# Designing a minibinder for a poly A polymerase head domain-containing protein

The target is a poly A polymerase head domain-containing protein from Liquorilactobacillus satsumensis, or possibly one domain of it.

Target sequence: MQYEKELITLVKRTPEFTEIFHILDSYQLGKALICGGALRDLVWNTLSKQPTSLLRGNIDVLYGDSAETYEQLLTRRALLGQCHSKYLWNLQNVVLNNSQTRQPFGKTPEEALTTLPETCSAVAITFEAGTFKILAPFGLQDLFNMEVHPTPRFIKDSDLLNQFKRRSALKGWEQRWPVTFFAD

Starting binder: MSEEDRKHLELLEEVLKEYPESHYLRKLYYRVKYEGEKFTKVEKEFIDDLVEEVKNGENKDAYILFIDG

Computed backbone of the complex, before any changes:
């Protein structure tokens, strides 16, 4: 996969990712995916020669736990926020979500990754046996070319395409990085 | 600050009580409250929508509030 080695190198040079995965493992989330802004911002800050820090944005965590109730999710979320307040945790148990909540959903975290709004955000890492692995169902080219494209789910549904455009207008990424937006 | 911007700043303070961990909302608040920027039309509409979502016990905007990706 093009740019895979470059992304792995950046992740390895960012010690917070190892810390984050060790914390997640202590909550039985060691196999979760970290996705979205943590990786995208790391890449875009690096390419534009800006400081990199995971402390300035959400840590988006996708996992699947069919035994977890919504109440247990809220408890786990609260414990992470209280005990590890250094990071802004966003826990998403993808099997508890659905298409109506505008949250990542699917039978697996890998499937749920494809439901994100942008191809540059549909990028994740896992940490298994001391090794980082990259997941990018739409590739890494849009991310590394600084291009913001809607994912297939957001192209195919006019309401979701409008939400993609609203999110793009509200996030203001073009104020921080030289990105180009595409609506097709 | 315009009266409309002051109203939306107050509404944003109330929404922040519901979503205190939203990086997006905290940045928006800081920009307007402490840096003297104005809300855009889209930002005002979004704040109005969030107020309604909170009243109804809904969370339709997770892609904006929490998935900062």
């Amino acid at each position: 996969m093009q740019y895979e080695k470059e992304l792995i190198t950046l992740v390895k040079r960012t010690p917070e990712f190892t810390e984050i995965f060790h914390i997640l493992d202590s909550y039985q989330l060691g196999k979760a995916l970290i996705c979205g802004g943590a990786l995208r911002d790391l890449v875009w800050n690096t390419l534009s020669k800006q400081p990199t820090s995971l402390l300035r944005g959400n840590i988006d965590v996708l996992y699947g736990d069919s035994a977890e109730t919504y109440e247990q999710l809220l408890t786990r979320r609260a414990l992470l926020g209280q005990c590890h307040s250094k990071y802004l945790w966003n826990l998403q148990n993808v099997v508890l979500n659905n298409s109506q909540t505008r949250q990542p959903f699917g039978k697996t975290p890998e499937e749920a990754l494809t439901t994100l709004p942008e191809t540059c955000s549909a990028v994740a890492i896992t940490f298994e046996a001391g090794t980082f692995k990259i997941l990018a169902p739409f590739g890494l080219q849009d991310l590394f070319n600084m291009e913001v494209h809607p994912t297939p789910r957001f192209i195919k549904d006019s309401d979701l395409l409008n939400q993609f455009k609203r999110r793009s207008a509200l996030k203001g990424w073009e104020q921080r990085w030289p990105v180009t937006f595409f609506a097709d | 600050m315009s009266e409309e911007d002051r109203k939306h700043l107050e509404l944003l303070e109330e929404v922040l009580k519901e979503y205190p961990e939203s990086h997006y909302l905290r940045k928006l608040y800081y920009r307007v409250k402490y840096e003297g920027e104005k809300f855009t039309k889209v930002e005002k509409e979004f704040i109005d929508d969030l107020v309604e979502e909170v009243k109804n016990g809904e969370n339709k905007d997770a892609y904006i509030l929490f998935i900062d990706g």

Every structure and every change in binding described here comes from computation, not from measurement.

## The binder's helices and C-terminal loop

The first round swaps the binder's Tyr24 to Phe and Asp49 to Glu. Against the starting design, the pair is predicted to tie on binding. In helix 2, Phe24 rests against the target's Leu170, which the tyrosine only grazes. In helix 3, Glu49 keeps the salt bridge to the target's Arg166 but not the aspartate's close packing, and the binder's Glu53 also pairs with that arginine. Either acid seems able to meet this positive charge. The starting design remains the current lead.

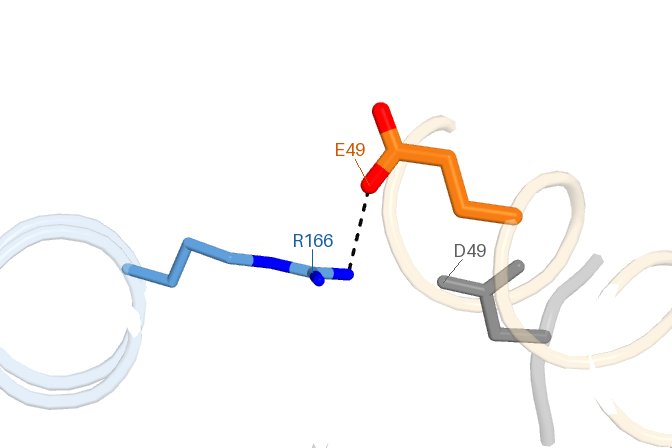
Asp49 to Glu beside the target's Arg166, with the old side chain in gray, the new one in orange and target residues in blue. These views use one predicted model apiece and draw its polar contacts as dashes; the text counts only contacts that most of the models share.

Introducing Phe46 to Trp and Phe66 to Tyr leaves the binder's predicted affinity about unchanged. Trp46, in helix 3, lies against the target's Arg166 and Leu170 just as phenylalanine does. In the C-terminal loop, Phe66 hardly reaches the target's Asn90, whereas Tyr66 hydrogen-bonds to Asn90 and Gln92. These bonds use the binder's backbone, so they are no evidence that the added hydroxyl helps. Neither swap is kept.

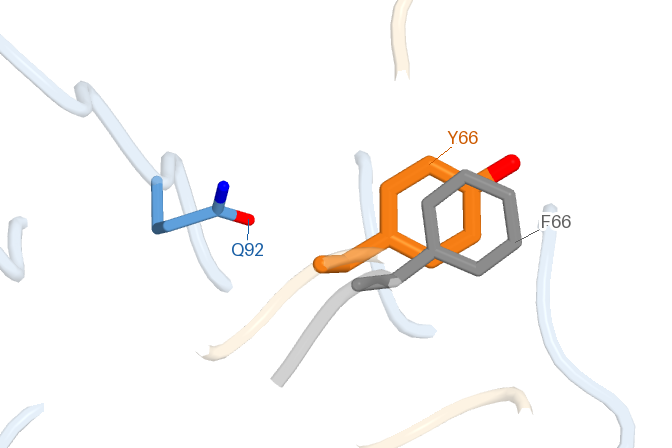
Phe66 to Tyr near the target's Gln92, with the old binder overlaid on the new pose.

The variant with Ala62 to Leu and Phe66 to Arg is predicted to bind more avidly than the current lead. Ala62 only brushes the target's Arg102 and Gln103, while the longer leucine packs against its Gln163. Arg66 hydrogen-bonds to the target's Asn97, Thr101 and Gln103 backbone, lies along Gln103 and Phe105, and bonds to Gln92 through its own backbone. The binder's Asp61 also engages the target's Thr101 and Arg102 backbone. A long hydrogen-bond donor plausibly suits this polar surface, although the two swaps share the credit. Both are carried forward.

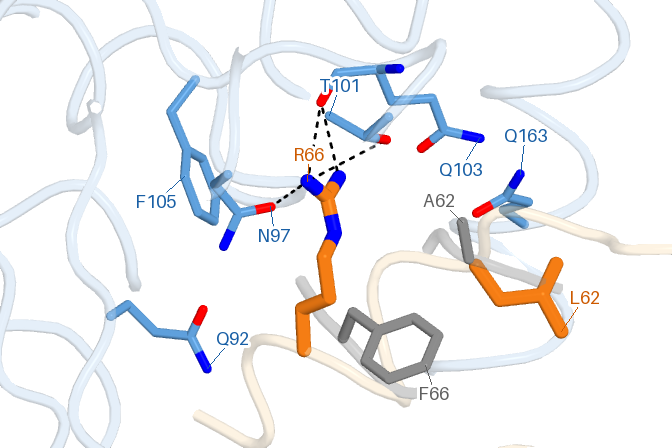
Phe66 to Arg and Ala62 to Leu among the target's Gln92, Asn97, Thr101, Gln103, Phe105 and Gln163, with the old binder overlaid on the new pose.

Against the new lead, Glu35 to Arg with Asp61 to Glu is expected to lose on binding. Position 35, in helix 2, has no lasting contact with the target in either form. Asp61 hydrogen-bonds to the target's Thr101 and the backbone of Arg102 and Gln103. Glu61 trades these bonds for packing on Gln103, a salt bridge to Arg153 and a backbone bond to Gln163, while the binder's Leu62 leaves Gln163. The charge is conserved, so the extra length may be what fits poorly. The pair is dropped.

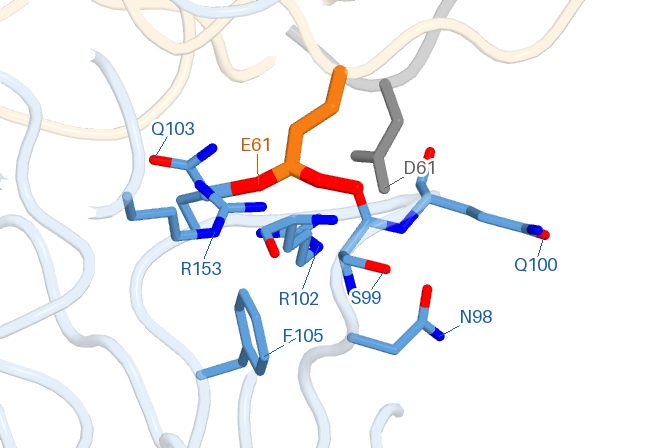
Asp61 to Glu near the target's Arg102, Gln103, Phe105 and Arg153.

## Around the target's Asn58, Arg77 and Arg166

Introducing His23 to Asn, in helix 2, increases the binder's predicted affinity. The histidine sits against the target's Asn58 and Asn90 and hydrogen-bonds to the backbone of Trp89. Asparagine preserves that bond, adds one to Asn58 and packs on Leu88. Nearby, the binder's Glu21 moves from the target's Tyr70 to Arg77, and the binder's Arg26 no longer lies close to that like-charged arginine. A compact amide, able to donate and accept hydrogen bonds, appears to suit this site. Asn23 joins the current lead.

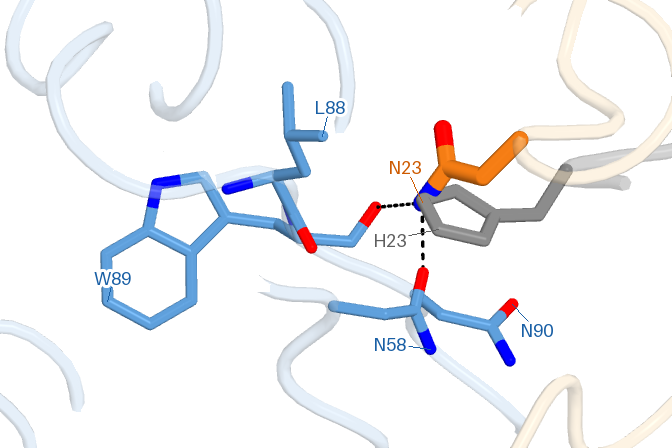
His23 to Asn with the target's Asn58, Leu88, Trp89 and Asn90.

The variant with Asp61 to Ile and Gly69 to Ser is predicted to bind less avidly than the current lead. In this lead's model, Asp61 forms a salt bridge with the target's Arg166, which isoleucine can only lean against. The terminal Gly69 bonds through its backbone to the target's Arg40 and Asp60, whereas serine bonds to Asn58 and Lys171. The binder's Tyr63 also loses its hold on the target's Thr115, Arg153 and Phe154. Either swap could be responsible, and neither is retained.

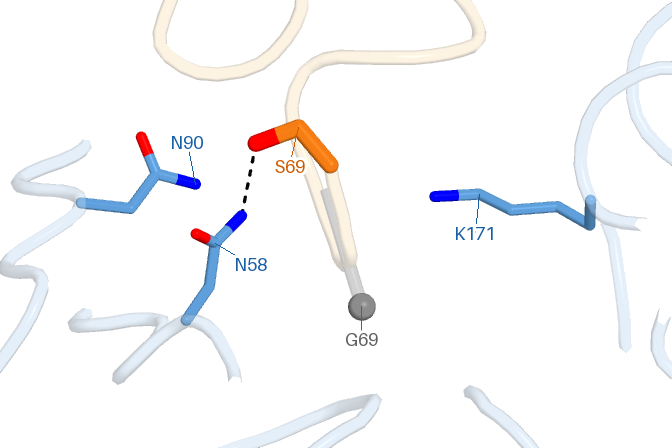
Gly69 to Ser near the target's Asn58, Asn90 and Lys171, with the old binder overlaid on the new pose.

Against the current lead, Glu21 to Ser with Phe46 to Met loses on computed binding. Glu21, in the loop before helix 2, packs against the target's Arg77, which serine scarcely reaches. Met46 still meets the target's Leu170 but gives up the ring's contact with Arg166. Each swap thus seems to leave an arginine less well covered, and new packing between the binder's Glu43 and the target's Leu170 apparently does not compensate. Both are set aside.

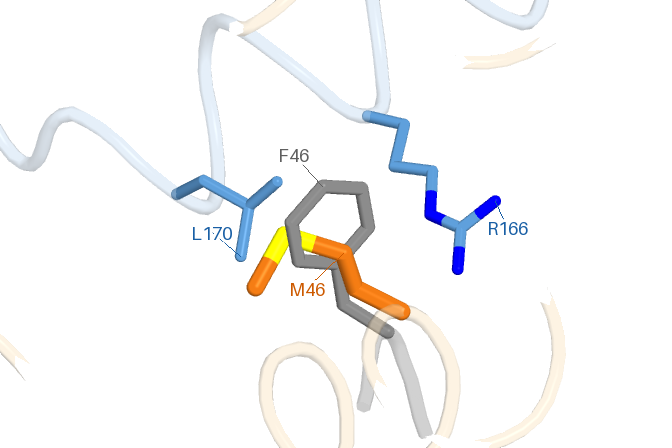
Phe46 to Met beside the target's Arg166 and Leu170.

Introducing Glu21 to Gly on its own decreases the predicted affinity. Glycine makes no stable contact where glutamate meets the target's Arg77. The binder's Asn23 also loses its bond to the target's Asn58, and contacts shift along the C-terminal loop. As with serine, a long acidic side chain has been removed from beside a positive charge, and glycine may loosen the approach to helix 2 as well. Glu21 stays.

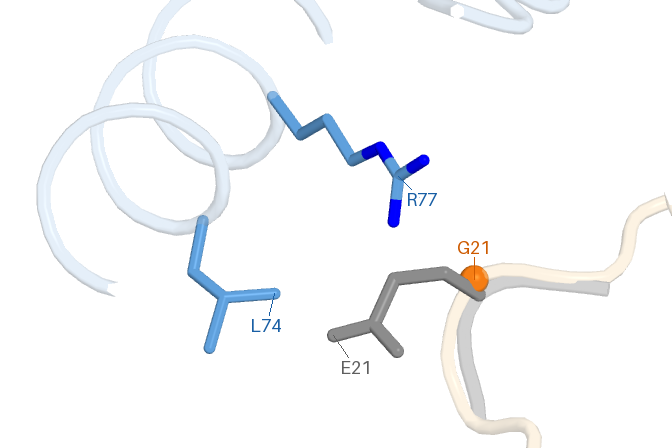
Glu21 to Gly near the target's Leu74 and Arg77.

## The C-terminal loop and the target's Cys35, Thr101 and Phe154

The variant with Arg26 to Gln and Ile67 to Phe is predicted to bind more avidly than the current lead. Position 26, in helix 2, has no persistent target contact before or after. Phe67 keeps the isoleucine's packing on the target's Cys35, Asp60 and Leu116 and its backbone bond to Arg167, but not its packing on the target's Leu62, Gln92 and Phe105. The binder's Tyr63 now reaches that Phe105, while Glu21 loses its packing on the target's Arg77. These contacts do not clearly explain the gain, which could reflect the ring's fit or the removal of a positive charge facing an arginine-rich surface. Both swaps are carried forward.

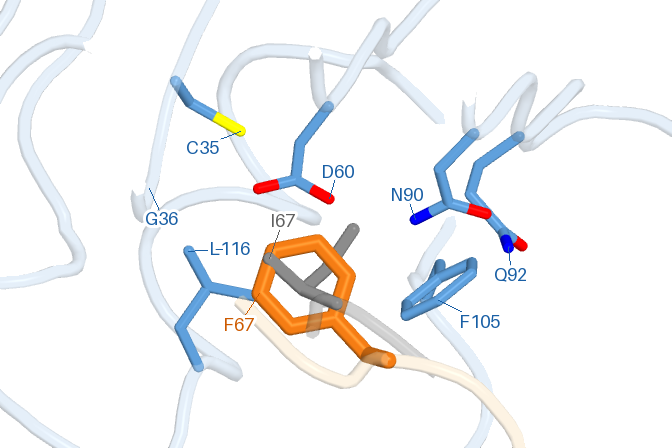
Ile67 to Phe among the target's Cys35, Asp60, Gln92, Phe105 and Leu116.

Against this lead, Leu62 to Lys with Arg66 to Gly is expected to lose on binding. Lys62 leaves the target's Gln163 for Arg102 and brings its positive charge close to Arg153. Gly66 bonds through its backbone to the target's Asn90 and Gln92 but cannot replace the arginine's bonds to Thr101 and Gln103, and the binder's Asp61 also lets go of Thr101. Repulsion and lost hydrogen bonds are both plausible causes. The lead is unchanged.

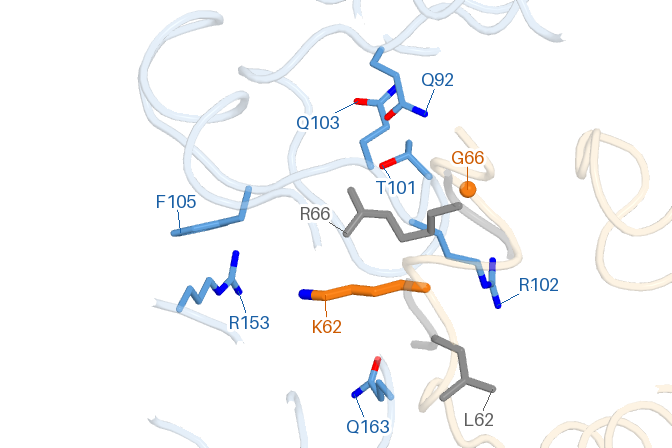
Arg66 to Gly and Leu62 to Lys near the target's Gln92, Thr101, Arg102, Gln103, Arg153 and Gln163.

Introducing Asp61 to Tyr and Gly69 to Asp sharply decreases the predicted affinity. Tyr61 lies against the target's Arg166, abandoning the aspartate's bonds to Thr101, Arg102 and Gln103. Gly69 bonds through its backbone to the target's Arg40, Asn58 and Lys171, and Asp69 keeps only the link to Arg40. The binder's Arg66 also loses its bond to the target's Thr101. Larger side chains may be hard to accommodate at either position, and both swaps are discarded.

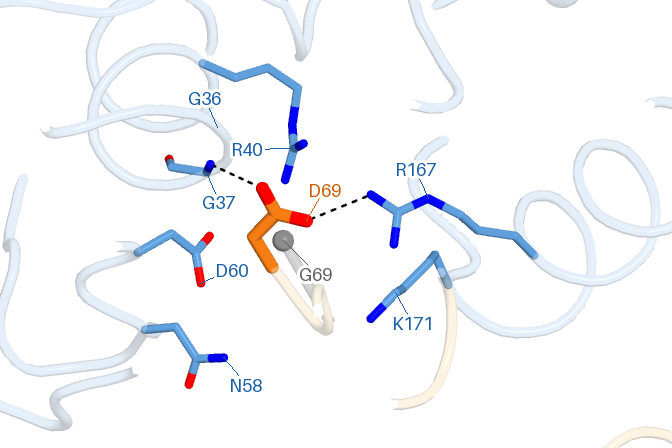
Gly69 to Asp among the target's Arg40, Asn58, Asp60, Arg167 and Lys171.

The variant with Phe46 to Trp and Tyr63 to Gln is predicted to bind far less avidly than the current lead. Trp46 again preserves the packing on the target's Arg166 and Leu170. Tyr63 nestles against the target's Gln103, Phe105, Pro117 and Phe154 and hydrogen-bonds to Thr115 and Gln163. Gln63 manages only packing on Thr101 and a backbone bond to Gln103, and the binder's pose shifts. Since Trp46 appears in an earlier tie, the missing tyrosine is the likelier cause, though it is not tested alone. Neither swap is adopted.

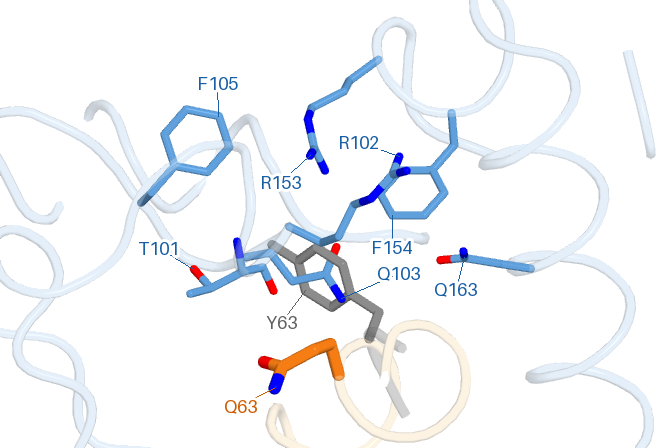
Tyr63 to Gln near the target's Thr101, Gln103, Phe105, Phe154 and Gln163.

Against the current lead, Phe67 to Asn loses on modelled binding. Asparagine hydrogen-bonds to the target's Gln92 but forfeits the packing on Cys35, Asp60 and Leu116 and the backbone bond to Arg167. Isoleucine and phenylalanine both make those contacts, which suggests that the site needs a sizeable nonpolar group more than another hydrogen bond. Phe67 is retained.

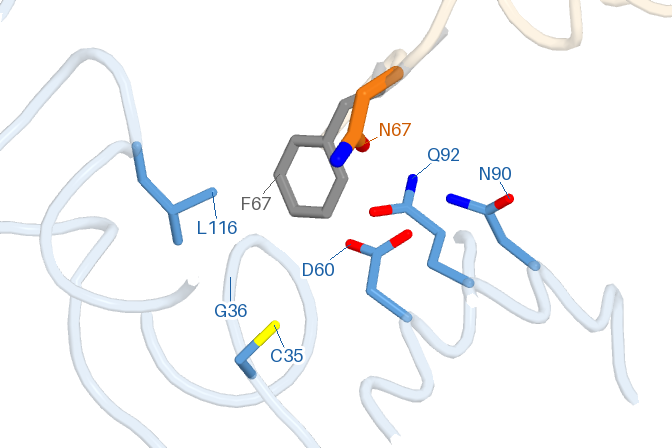
Phe67 to Asn among the target's Cys35, Asp60, Gln92 and Leu116.

## Along the target helix bearing Gln163 to Lys171

Introducing Val42 to Leu, in helix 3, leaves the predicted affinity essentially unchanged. Valine touches the target's Ala169 and Leu170, and leucine only Ala169. The binder's Tyr24 also leaves the target's Leu170, while Phe67 picks up its Pro117. Extra bulk seems tolerated here without being useful, so Val42 stays.

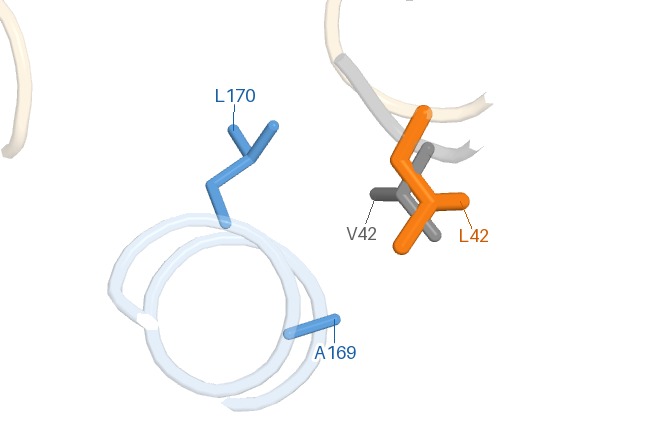
Val42 to Leu beside the target's Ala169 and Leu170.

The variant with Phe46 to Ser and Ile64 to Leu is expected to bind much less avidly than the current lead. Ser46 still touches the target's Leu170 but no longer covers Arg166. In the loop, Leu64 retains the isoleucine's packing on the target's Arg167 and Leu170 and adds Lys171, yet the binder's Asp61 detaches from Thr101 and Arg102. Losing the ring at 46 is a plausible cause, consistent with the methionine round, but altered branching at 64 could also disturb the loop. The pair is dropped.

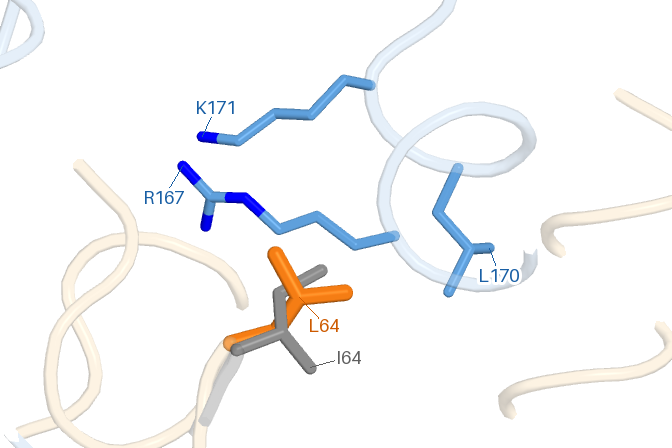
Ile64 to Leu against the target's Arg167, Leu170 and Lys171.

Against the current lead, Asp61 to Tyr with Leu62 to Ala is predicted to lose on binding by a wide margin. Tyr61 again leaves the target's Thr101 loop, this time packing on Gln163 and hydrogen-bonding to Arg166. Ala62 gives up the leucine's contact with Gln163 and only skims Thr101. The binder's Tyr63 and Arg66 lose their contacts with the target's Phe105 and Thr101, respectively, suggesting that these loop residues position one another. Neither swap is kept.

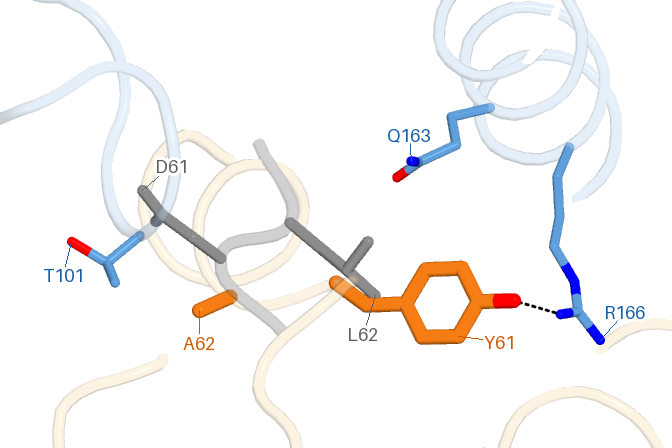
Asp61 to Tyr and Leu62 to Ala near the target's Thr101, Gln163 and Arg166, with the old binder overlaid on the new pose.

Introducing Glu45 to Asp, in helix 3, makes no appreciable difference to the predicted affinity. Both acids lie at the fringe of the target's Arg166, so length probably matters little here. The binder's Phe67 gains contact with the target's Pro117, again without evident benefit. The current lead stands.

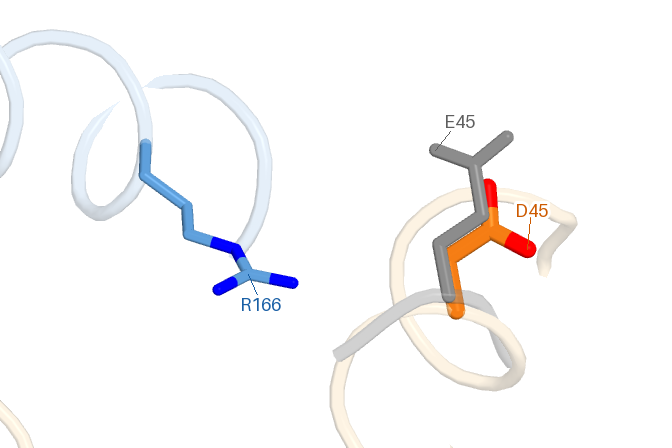
Glu45 to Asp near the target's Arg166.

## What the target asks of a binder

The best design overall carries His23 to Asn, Arg26 to Gln, Ala62 to Leu, Phe66 to Arg and Ile67 to Phe. It is predicted to bind far better than the starting design, with a confidently modelled interface.

Final binder: MSEEDRKHLELLEEVLKEYPESNYLQKLYYRVKYEGEKFTKVEKEFIDDLVEEVKNGENKDLYILRFDG

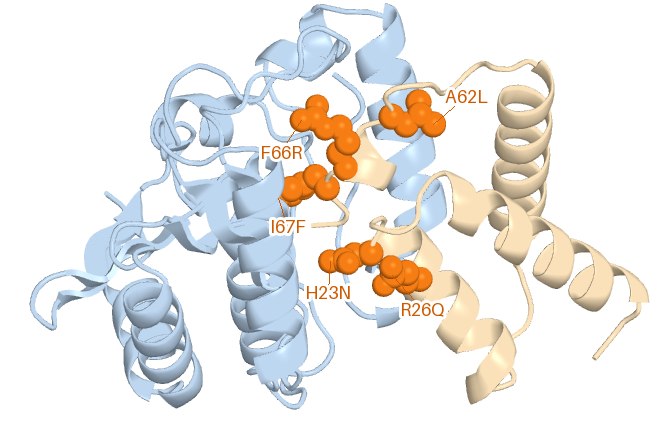
The final complex, with the target in pale blue, the binder in pale orange and side chains that differ from the start as orange spheres.

In the models, the binder's C-terminal loop carries most of the interface. The predictions favor a short acid at 61 and an arginine at 66 to engage the target's Thr101 loop, with leucine at 62 against its Gln163. They favor tyrosine at 63 among the target's Phe105, Thr115, Pro117 and Phe154, and a large nonpolar residue at 67 against its Cys35 and Leu116. At the chain's end, Asp68 pairs with the target's Lys171 and Gly69 supplies backbone hydrogen bonds.

Elsewhere, the predictions favor a small amide at 23 beside the target's Asn58 and a glutamate at 21, which in the final model forms a salt bridge with its Arg77. The target's Arg166 and Leu170 appear best met by an aromatic ring at 46 and an acid at 49, supported by nonpolar residues at 42 and 64.

The predictions argue against shrinking Glu21 or making position 67 small and polar, both tested alone. With less certainty, because the swaps come in pairs, they discourage enlarging Asp61 or Gly69, placing a positive charge at 62, stripping the side chain from Arg66, and removing the ring at 46 or 63.